# Residue changes in a minibinder for an M48 peptidase domain

The target is a Peptidase M48 domain-containing protein from Hoeflea sp. EC-HK425, and the chain shown may be one domain of it. M48 peptidases are generally zinc-dependent enzymes.

Target sequence: MLFDACDAWGLSVDQGCDIFPMMGDINENALATICDSNKVIVYDRQLSSKLGYEGAQAVMSHELGHLLCNHLATTTETTAESHNEEFEADRFAGATMRLMGFTREATLSYLPLLTEQPSLSHPGSDERAAELLEGWDVPGSGLRCLIR

The site combines helical residues (D7, A8, W9, R98, L99, D137, P139, G140, L143, R144, L146, I147) with loop residues (G10, L11, V138, R148). It offers greasy surface around W9, L99, L143 and I147, positive charge at R98, R144 and R148, and negative charge at D7.

The binder is a 93-residue minibinder whose first two helices supply the contacts described here.

Starting binder sequence: KLSFEELKKEFLEEFFQKGFEFIEKWEKKGKITKKDTRRLKRLLIAAIIGVDNDNFDLADVKKRSKKLSKNGQKLIFELIDILLEYVEELKKQ

The two are predicted to dock like this:
């Protein structure tokens, strides 16, 4: 999943895919993080069982987006900044799913399973769906994580 | 006015989007294979990243393009010509 997403963009380990996938107990979810100066995506063993293959791929692509967009290097100060980081990761995930050949519907399939109300750190599922589809419909909108 | 870097980023996003659409259109018309399509998208991305980092490597593109069909090679080099021409125009500003 992670390395398939990197491969869709042509990213080798030396070109930004120096990322360690780690299995952990993370409540049927996944999380991008920095551990001992290493880029890591922690994923739950149950992720694919909960979300299906397509949903798990979308979530892994979203977490990859956080690492490639360098969201973990800074701390956001406002709700709008935190939501914008999530939107950037959603556009990247949508573009990644398009490059991998997933359908528009498969790309959206996981959001109802993770739906939460908007919070200080996370936008609501309707806003995320719109950005995910922007990335899928217009893969150029997801490219920004790769160009600085 | 936008800086050189901001103008370059806007161009690269639009260029990728148009190149992506053009590659998919050729696949749907049967002019290139699914393998060509995947390789073309990856070469296009590599070229864009190279331009963004001021590290574009034409020799690498030529080497990797040899795996493409004749139509695929024609397509990638036409896209590269457009990319490099625009970058040159942008530097004059």
């Amino acid at each position: 999943m992670l390395f398939d997403a990197c491969d869709a963009w042509g990213l080798s380990v030396d070109q930004g895919c120096d990322i360690f996938p780690m299995m952990g107990d993370i409540n049927e979810n996944a999380l991008a993080t920095i551990c001992d100066s290493n880029k890591v995506i922690v994923y739950d063993r149950q992720l694919s069982s909960k979300l299906g293959y397509e949903g798990a791929q979308a979530v892994m692509s979203h977490e990859l987006g956080h690492l490639l967009c360098n969201h973990l290097a800074t701390t956001t100060e406002t709700t709008a900044e935190s939501h914008n980081e999530e939107f950037e990761a959603d556009r990247f995930a949508g573009a990644t799913m398009r490059l991998m050949g997933f359908t528009r519907e498969a790309t959206l399939s996981y959001l109802p399973l993770l739906t939460e109300q908007p919070s200080l750190s996370h936008p609501g599922s309707d806003e995320r769906a719109a950005e995910l589809l922007e990335g899928w419909d217009v893969p150029g909108s997801g490219l920004r994580c790769l160009i600085r | 006015k936008l800086s050189f870097e901001e103008l370059k980023k806007e161009f690269l996003e639009e260029f990728f989007q148009k190149g992506f659409e053009f590659i998919e259109k050729w696949e749907k018309k049967g002019k290139i294979t699914k393998k060509d399509t995947r390789r073309l998208k990856r070469l296009l991305i590599a070229a864009i990243i190279g331009v963004d980092n001021d590290n574009f490597d034409l020799a690498d593109v030529k080497k990797r393009s040899k795996k493409l069909s004749k139509n695929g090679q024609k397509l990638i080099f036409e896209l590269i010509d457009i990319l490099l021409e625009y970058v040159e125009e942008l530097k004059k500003q």

In the starting design, helix 1 of the binder lies along the arginine-bearing part of the site. Binder E13 forms a salt bridge with target R144, and binder E24 forms one with target R98. Between them, binder F16 and F20 cover target W9, L99, P139 and L143, while binder Q17 contacts V138 and hydrogen-bonds to the backbone of G140. Binder K9 sits at the I147 and R148 end. On helix 2, binder R38 and R42 both pair with target D7, I45 rests against W9, and D52 touches I147.

All structures and all effects on binding reported here are computed by a prediction model; none has been measured in a laboratory. Each design below is compared with the reference, meaning the best design up to that point.

1. Design 1 carries the changes Q17T on helix 1 and D52H on helix 2, and the pair is predicted to be beneficial. T17 keeps the hydrogen bond to the backbone of target G140 and the contact with V138, and adds contact with P139. H52 still touches I147 and now hydrogen-bonds to the backbone of I147 and R148, whereas K9 loses its contacts with R148. A likely reason is that the smaller T17 and the polar H52 both fit this surface while keeping or adding hydrogen bonds, though the two effects cannot be separated. Both changes enter the reference.

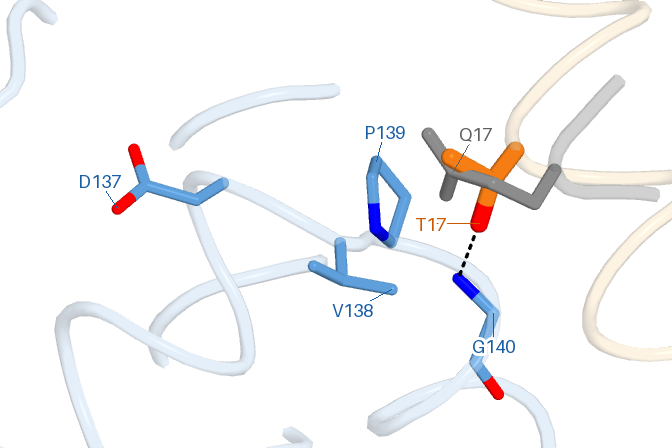
Close-up of Q17T, with the old side chain in gray, the new one in orange and target residues D137, V138, P139 and G140 in blue. Throughout, dashed lines are the polar contacts of just the one model drawn; the text counts only contacts that most of the models share.

2. Design 2 combines F20Y and E24Y on helix 1 with I45K on helix 2. The set is predicted to be strongly deleterious, and the reference stays as it is. In the reference, F20 covers target R98, L99 and P139, E24 forms a salt bridge with R98, and I45 rests against W9 and L99. With the changes, the model finds no placement it trusts, so the new contacts cannot be read. One probable factor is the loss of negative charge opposite R98, together with a charged lysine where a greasy side chain met W9 and L99. The share of each change remains unknown.

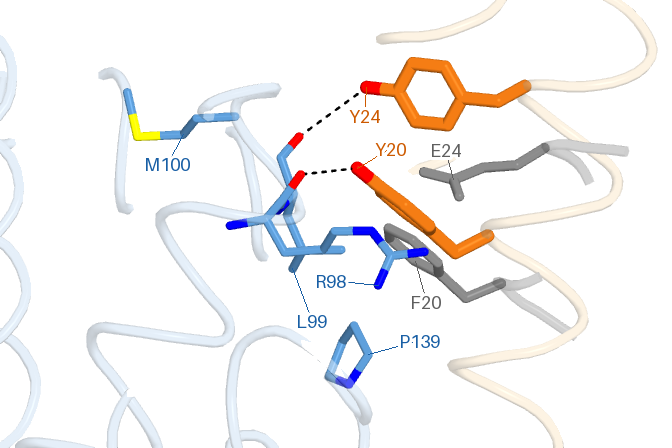
Close-up of F20Y and E24Y, with target residues R98, L99, M100 and P139.

3. Design 3 pairs E13D on helix 1 with R38Y on helix 2, a combination predicted to be strongly deleterious. It is not carried forward. D13 still contacts target G140 and R144 and retains the salt bridge with R144. Y38 replaces a salt bridge to D7 with a hydrogen bond to the same residue. Nearby, K41 loses contact with L99 and R42 loses its packing against D7. The shorter D13 may hold R144 less favorably, but the listed contacts do not account for so large a drop.

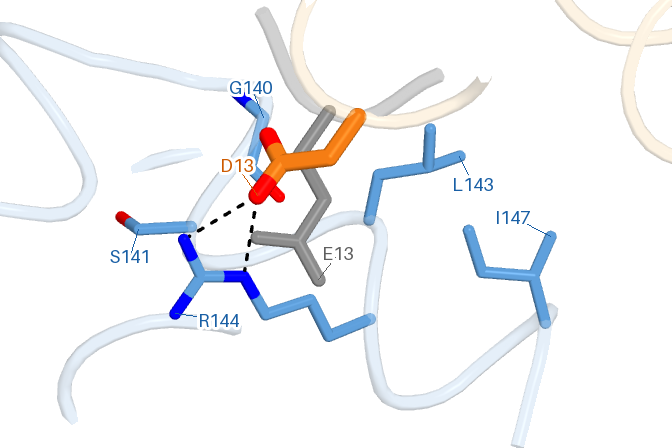
Close-up of E13D, with target residues G140, S141, L143, R144 and I147.

4. Design 4 makes three changes on helix 1, E13Q, T17K and E24V, and is expected to be strongly deleterious. The reference is unchanged. It has E13 paired with target R144, E24 paired with R98, and T17 against V138 and P139 with a hydrogen bond to the backbone of G140. The altered binder has no reliable predicted placement. A plausible reason is charge: the design removes both acids that face arginines and adds a lysine on the same helix. No single change can be blamed.

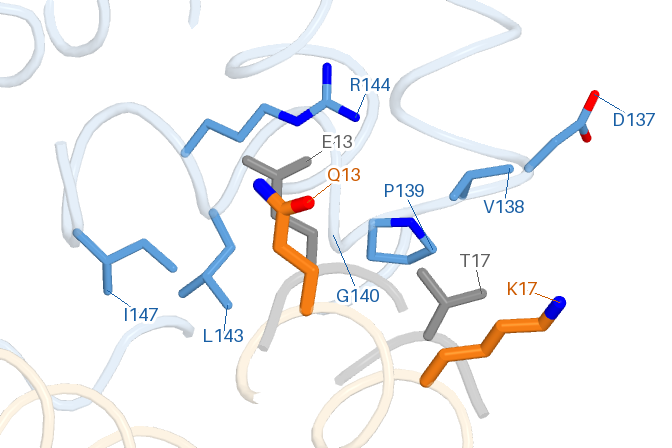
Close-up of E13Q and T17K, with target residues D137, V138, P139, G140, L143, R144 and I147.

5. Design 5 carries R38I and R42K, both on helix 2, and the pair is predicted to be beneficial. I38 has no steady contact with the target, so its former salt bridge with D7 is gone. K42 keeps the salt bridge with D7 and the hydrogen bond to the D7 backbone, and it also reaches G10. This suggests that one positive side chain, at position 42, can serve D7 adequately, although the contacts do not show why losing the second one should help. Both changes join the reference.

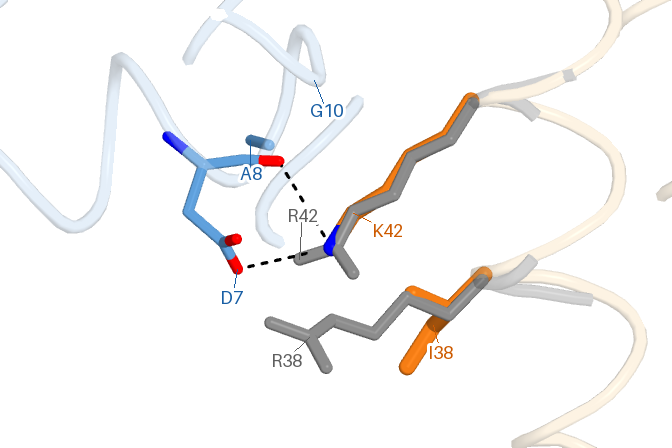
Close-up of R42K and R38I, with target residues D7, A8 and G10.

6. Design 6 introduces K9V and E13L on helix 1, and the result is predicted to be deleterious. The reference is retained. V9 makes only light contact with target R144 and I147, much as K9 did with I147 and R148. L13 gains greasy contact with L143 and I147 but gives up the salt bridge with R144. Binder E10 picks up a salt bridge with R144, and I48 now meets I147. The likely cost is the lost charge pairing at position 13, which the neighboring gains do not seem to repay.

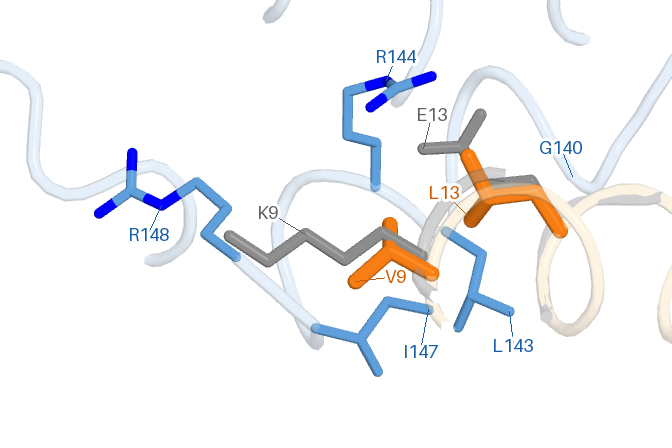
Close-up of E13L and K9V, with target residues G140, L143, R144, I147 and R148.

7. Design 7 joins E13L on helix 1 to I45V on helix 2. This combination, too, is predicted to be deleterious, and neither change is kept. L13 again trades its salt bridge with target R144 for contact with L143 and I147, and E10 again pairs with R144. K9 now lies close to R144, a like charge. V45 keeps the contacts with W9 and L99, but L12 loses I147, I48 loses L143, and H52 loses its hydrogen bond to the R148 backbone. The missing acid opposite R144 is a reasonable explanation, with I45V as a possible contributor.

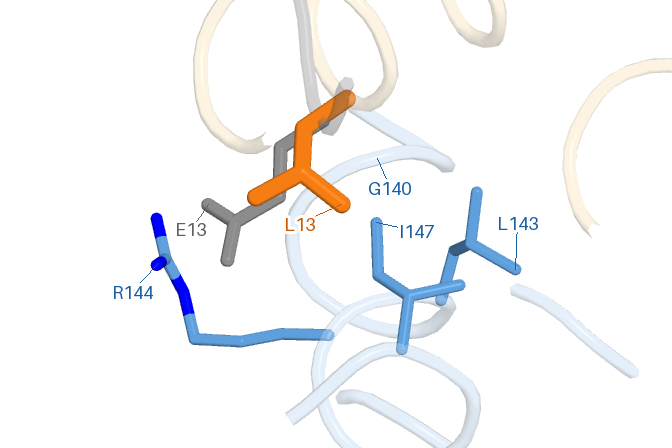
Close-up of E13L, with target residues G140, L143, R144 and I147.

8. Design 8 places F20I, E21P and E24D together on helix 1 and is predicted to be strongly deleterious. The reference stands. There, F20 covers target R98, L99 and P139, E21 grazes D137, and E24 forms a salt bridge with R98. The model offers no dependable placement for the changed binder. Proline generally fits poorly inside a helix, so E21P is a likely contributor, but the other two changes are not tested separately.

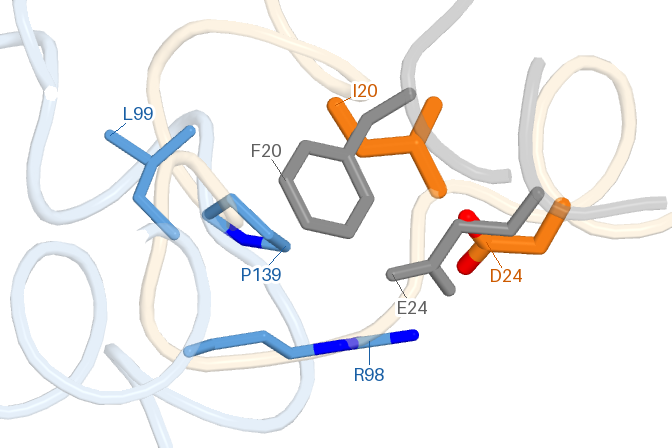
Close-up of F20I and E24D, with the variant laid onto the earlier design's pose, and target residues R98, L99 and P139.

9. Design 9 combines E24R on helix 1 with I49V on helix 2, and the pair is modelled as deleterious. It is set aside. R24 lies close to target R98, so a salt bridge becomes a meeting of like charges. V49 makes only light contact with L146 and I147, where I49 packed against L146. F16 gains L99, while I45 loses L99 and I48 loses L143. Charge repulsion at R98 is the simplest explanation, and the smaller V49 may add to it.

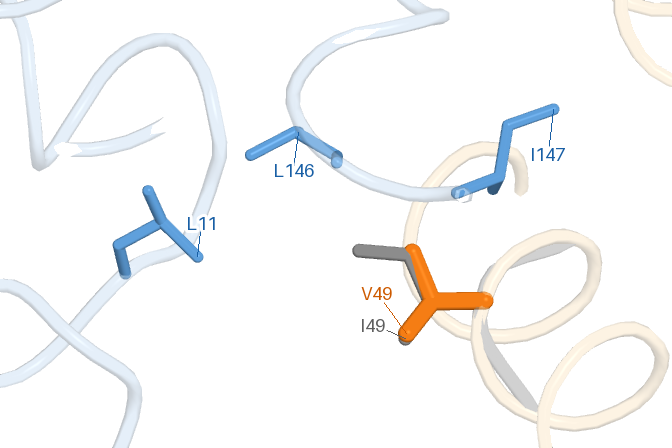
Close-up of I49V, with target residues L11, L146 and I147.

10. Design 10 changes two neighbors on helix 2, I48Y and I49Y, and is predicted to be strongly deleterious. Neither enters the reference, in which I48 contacts target L143 and I49 contacts L146. With both tyrosines present, the model reaches no trustworthy placement. Tyrosine is bulkier and more polar than isoleucine, so crowding against this greasy surface is a fair inference, but the two positions cannot be told apart.

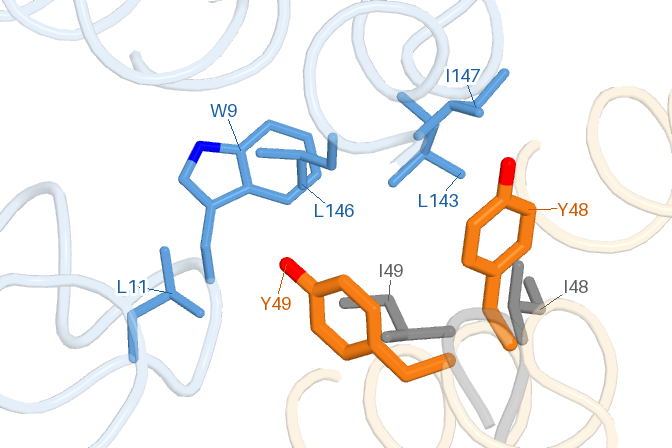
Close-up of I48Y and I49Y, with target residues W9, L11, L143, L146 and I147.

11. Design 11 carries K9D and L12W on helix 1 and K42E on helix 2, a set expected to be strongly deleterious. The reference does not change. In it, K9 lightly touches target I147 and R148, L12 contacts I147, and K42 binds D7 through a salt bridge and a backbone hydrogen bond. No placement of the new binder is predicted with confidence. K42E would set a negative side chain against the negative D7, which probably hurts, though K9D and L12W may also matter.

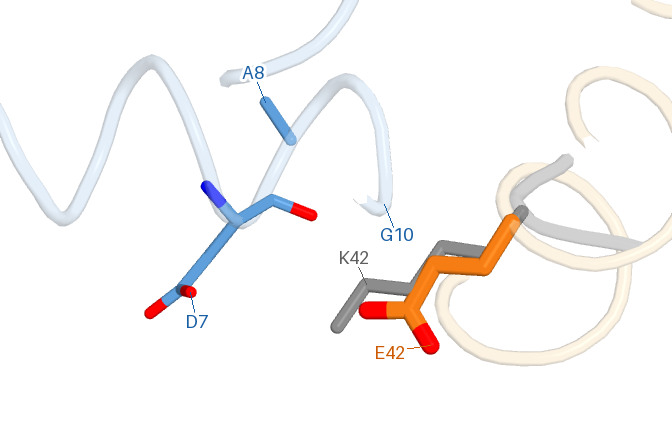
Close-up of K42E, with target residues D7, A8 and G10.

12. Design 12 brings together L12F and F16I on helix 1, and the prediction is strongly deleterious. Both are dropped. F12 keeps the contact with target I147 that L12 made. I16, by contrast, retains only L143 and loses W9, P139 and G140, while I48 loses L143. The smaller, non-aromatic I16 probably covers too little of this patch, although L12F is not excluded as a factor.

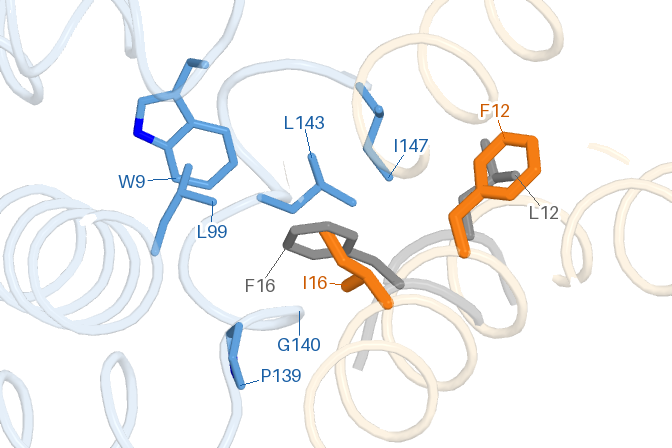
Close-up of F16I and L12F, with target residues W9, L99, P139, G140, L143 and I147.

13. Design 13 makes the helix 1 changes E13R and E24D, which are together predicted to be deleterious. The reference is kept. R13 still packs against target G140 and R144 and adds I147, but it now sets like charge beside R144. D24 only grazes R98, so that salt bridge is lost as well. I48 loses L143, and H52 loses its hydrogen bond to the I147 backbone. Weakened charge pairing at both arginines is the likely cause.

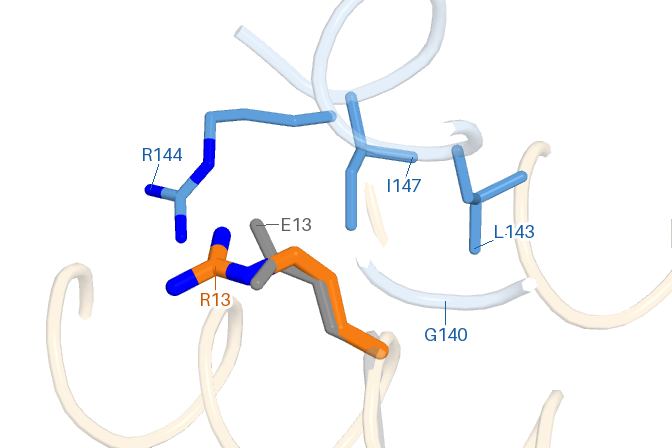
Close-up of E13R, with target residues G140, L143, R144 and I147.

14. Design 14 couples E13D on helix 1 with K42R on helix 2 and is predicted to be strongly deleterious. Neither change is adopted. D13 keeps its salt bridge with target R144 but loses contact with G140. R42 keeps its salt bridge with D7 but loses the hydrogen bond to the D7 backbone and the contact with G10. T17 also loses P139. The shorter acid may be a poorer match for R144, yet these modest losses do not fully explain the size of the effect.

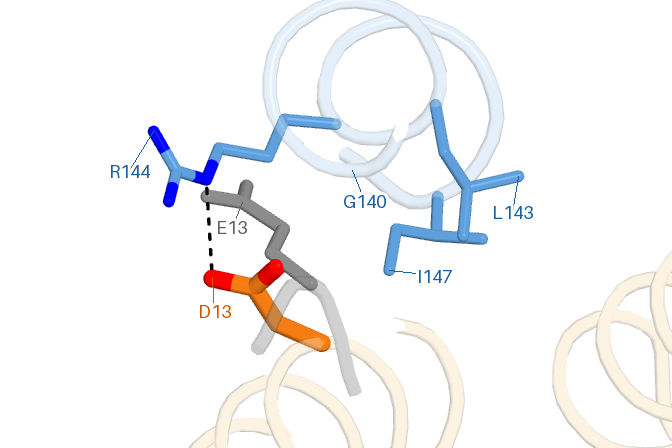
Close-up of E13D, with target residues G140, L143, R144 and I147.

15. Design 15 carries F20V and E21D on helix 1 and I49L on helix 2, and the set is predicted to be beneficial. V20 keeps target R98 and P139 but gives up L99, which F16 now contacts. D21 forms a salt bridge with R98, where E21 only grazed D137. L49 lightly touches L11, L146 and I147. E24 gains packing against R98, and K41 hydrogen-bonds to the L99 backbone, while I48 loses L143 and H52 loses its hydrogen bond to the R148 backbone. The added negative charge engaging R98 is a plausible source of the gain, but no change is isolated. All three enter the reference.

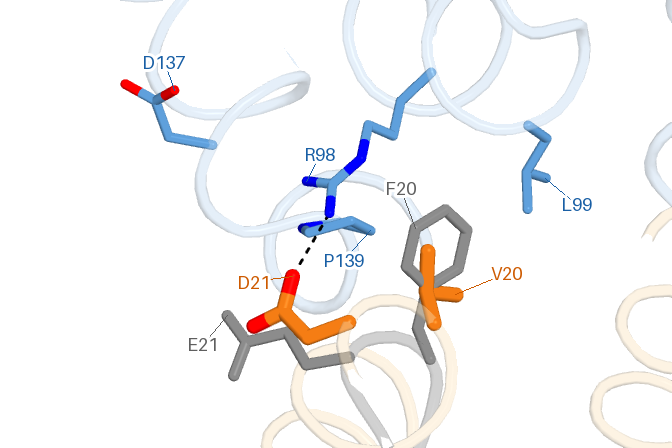
Close-up of F20V and E21D, with target residues R98, L99, D137 and P139.

16. Design 16 pairs T17H on helix 1 with L49D on helix 2, and is predicted to be strongly deleterious. The reference remains. H17 still contacts target V138 and P139, but its hydrogen bond moves from the backbone of G140 to that of D137. D49 has no steady contact with the target, and K42 loses G10. A charged side chain is a poor match for the greasy L11, L146 and I147 near position 49, which may explain part of the drop.

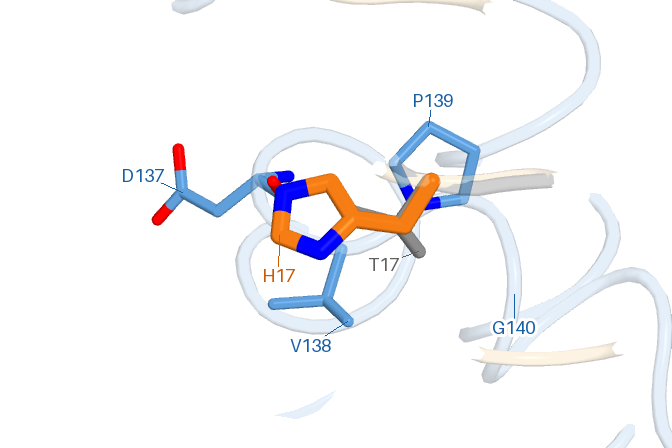
Close-up of T17H, with target residues D137, V138, P139 and G140.

17. Design 17 combines L12Q and D21V on helix 1 with K41R on helix 2, and the outcome is predicted to be deleterious. None of the three is retained. Q12 grazes target L143 and I147 as L12 did, and R41 preserves both the packing against L99 and the hydrogen bond to its backbone. V21 only grazes R98, so the salt bridge is gone, and V20 and E24 lose their packing against R98. The loss of negative charge at position 21 is the clearest candidate, even with I48 regaining L143 and L49 packing on L146.

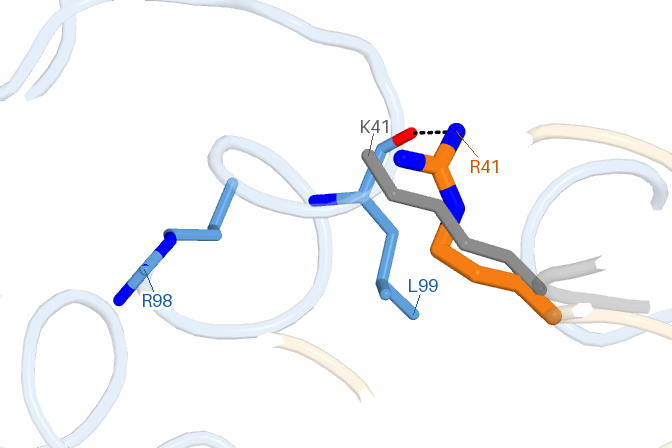
Close-up of K41R, with target residues R98 and L99.

18. Design 18 carries F16Y and D21E on helix 1 and I45V on helix 2, a trio predicted to be strongly deleterious. It does not replace the reference. Y16 keeps the same target partners as F16: W9, L99, P139 and L143. E21 only grazes R98 and D137, losing the salt bridge, and V45 keeps W9 but loses L99. V20 and E24 lose packing against R98, and K9 loses R148, although L49 gains L146. The lost pairing with R98 probably contributes, but the contacts alone do not explain so large an effect.

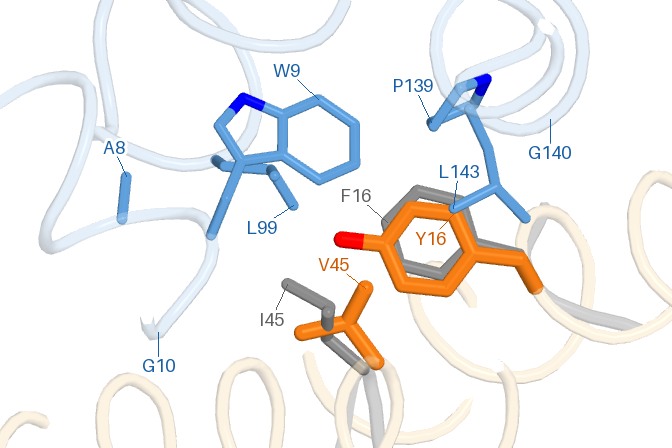
Close-up of F16Y and I45V, with target residues A8, W9, G10, L99, P139, G140 and L143.

The best design overall is design 15. It differs from the starting binder by Q17T, F20V, E21D, R38I, R42K, I49L and D52H, and is predicted to be far better than that start.

Final binder sequence: KLSFEELKKEFLEEFFTKGVDFIEKWEKKGKITKKDTIRLKKLLIAAILGVHNDNFDLADVKKRSKKLSKNGQKLIFELIDILLEYVEELKKQ

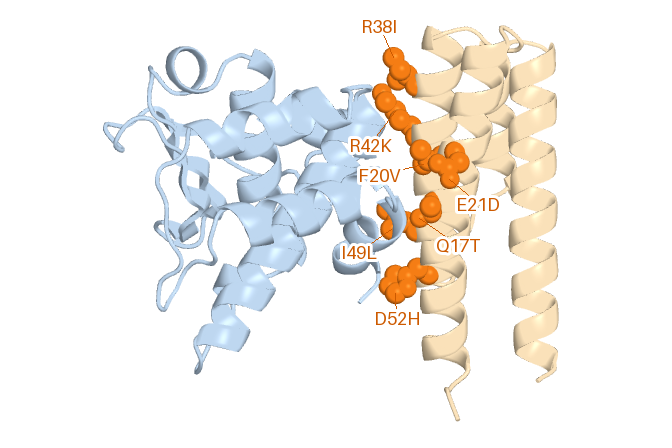
The whole final complex, with the target in pale blue, the binder in pale orange and the side chains that differ from the start shown as orange spheres.

**What this target wants from a binder**

The predictions favor a helix 1 that presents acids to the target's arginines. Glutamate at position 13, facing R144, is the most consistent case: aspartate, glutamine, leucine and arginine all accompany losses, though always alongside another change. Glutamate at position 24 is similarly favored opposite R98, where tyrosine, valine, aspartate and arginine appear only in poorer designs. Aspartate at position 21 adds a second partner for R98, and designs that replace it with valine or glutamate lose that salt bridge.

Between these acids, the predictions favor phenylalanine at position 16, against W9, L99, P139 and L143. Threonine suits position 17, where it meets V138 and P139 and hydrogen-bonds to the G140 backbone. Valine is accepted at position 20, within a favorable group of changes.

On helix 2, lysine at position 42 is favored opposite D7, while position 38 does not appear to need a charge. Lysine at position 41 serves L99, and isoleucine at position 45 covers W9 and L99. Leucine at position 49 and histidine at position 52 belong to the best design, but their separate contributions are unknown.

The predictions advise against positive charge beside R98 or R144, negative charge beside D7, charged side chains at positions 45 and 49, and proline within helix 1. They also caution that preserved contacts do not guarantee a preserved outcome: E13D keeps its salt bridge and F16Y its partners, yet both occur in strongly disfavored designs. Because every design combines changes, these preferences are best treated as hypotheses for single-change tests.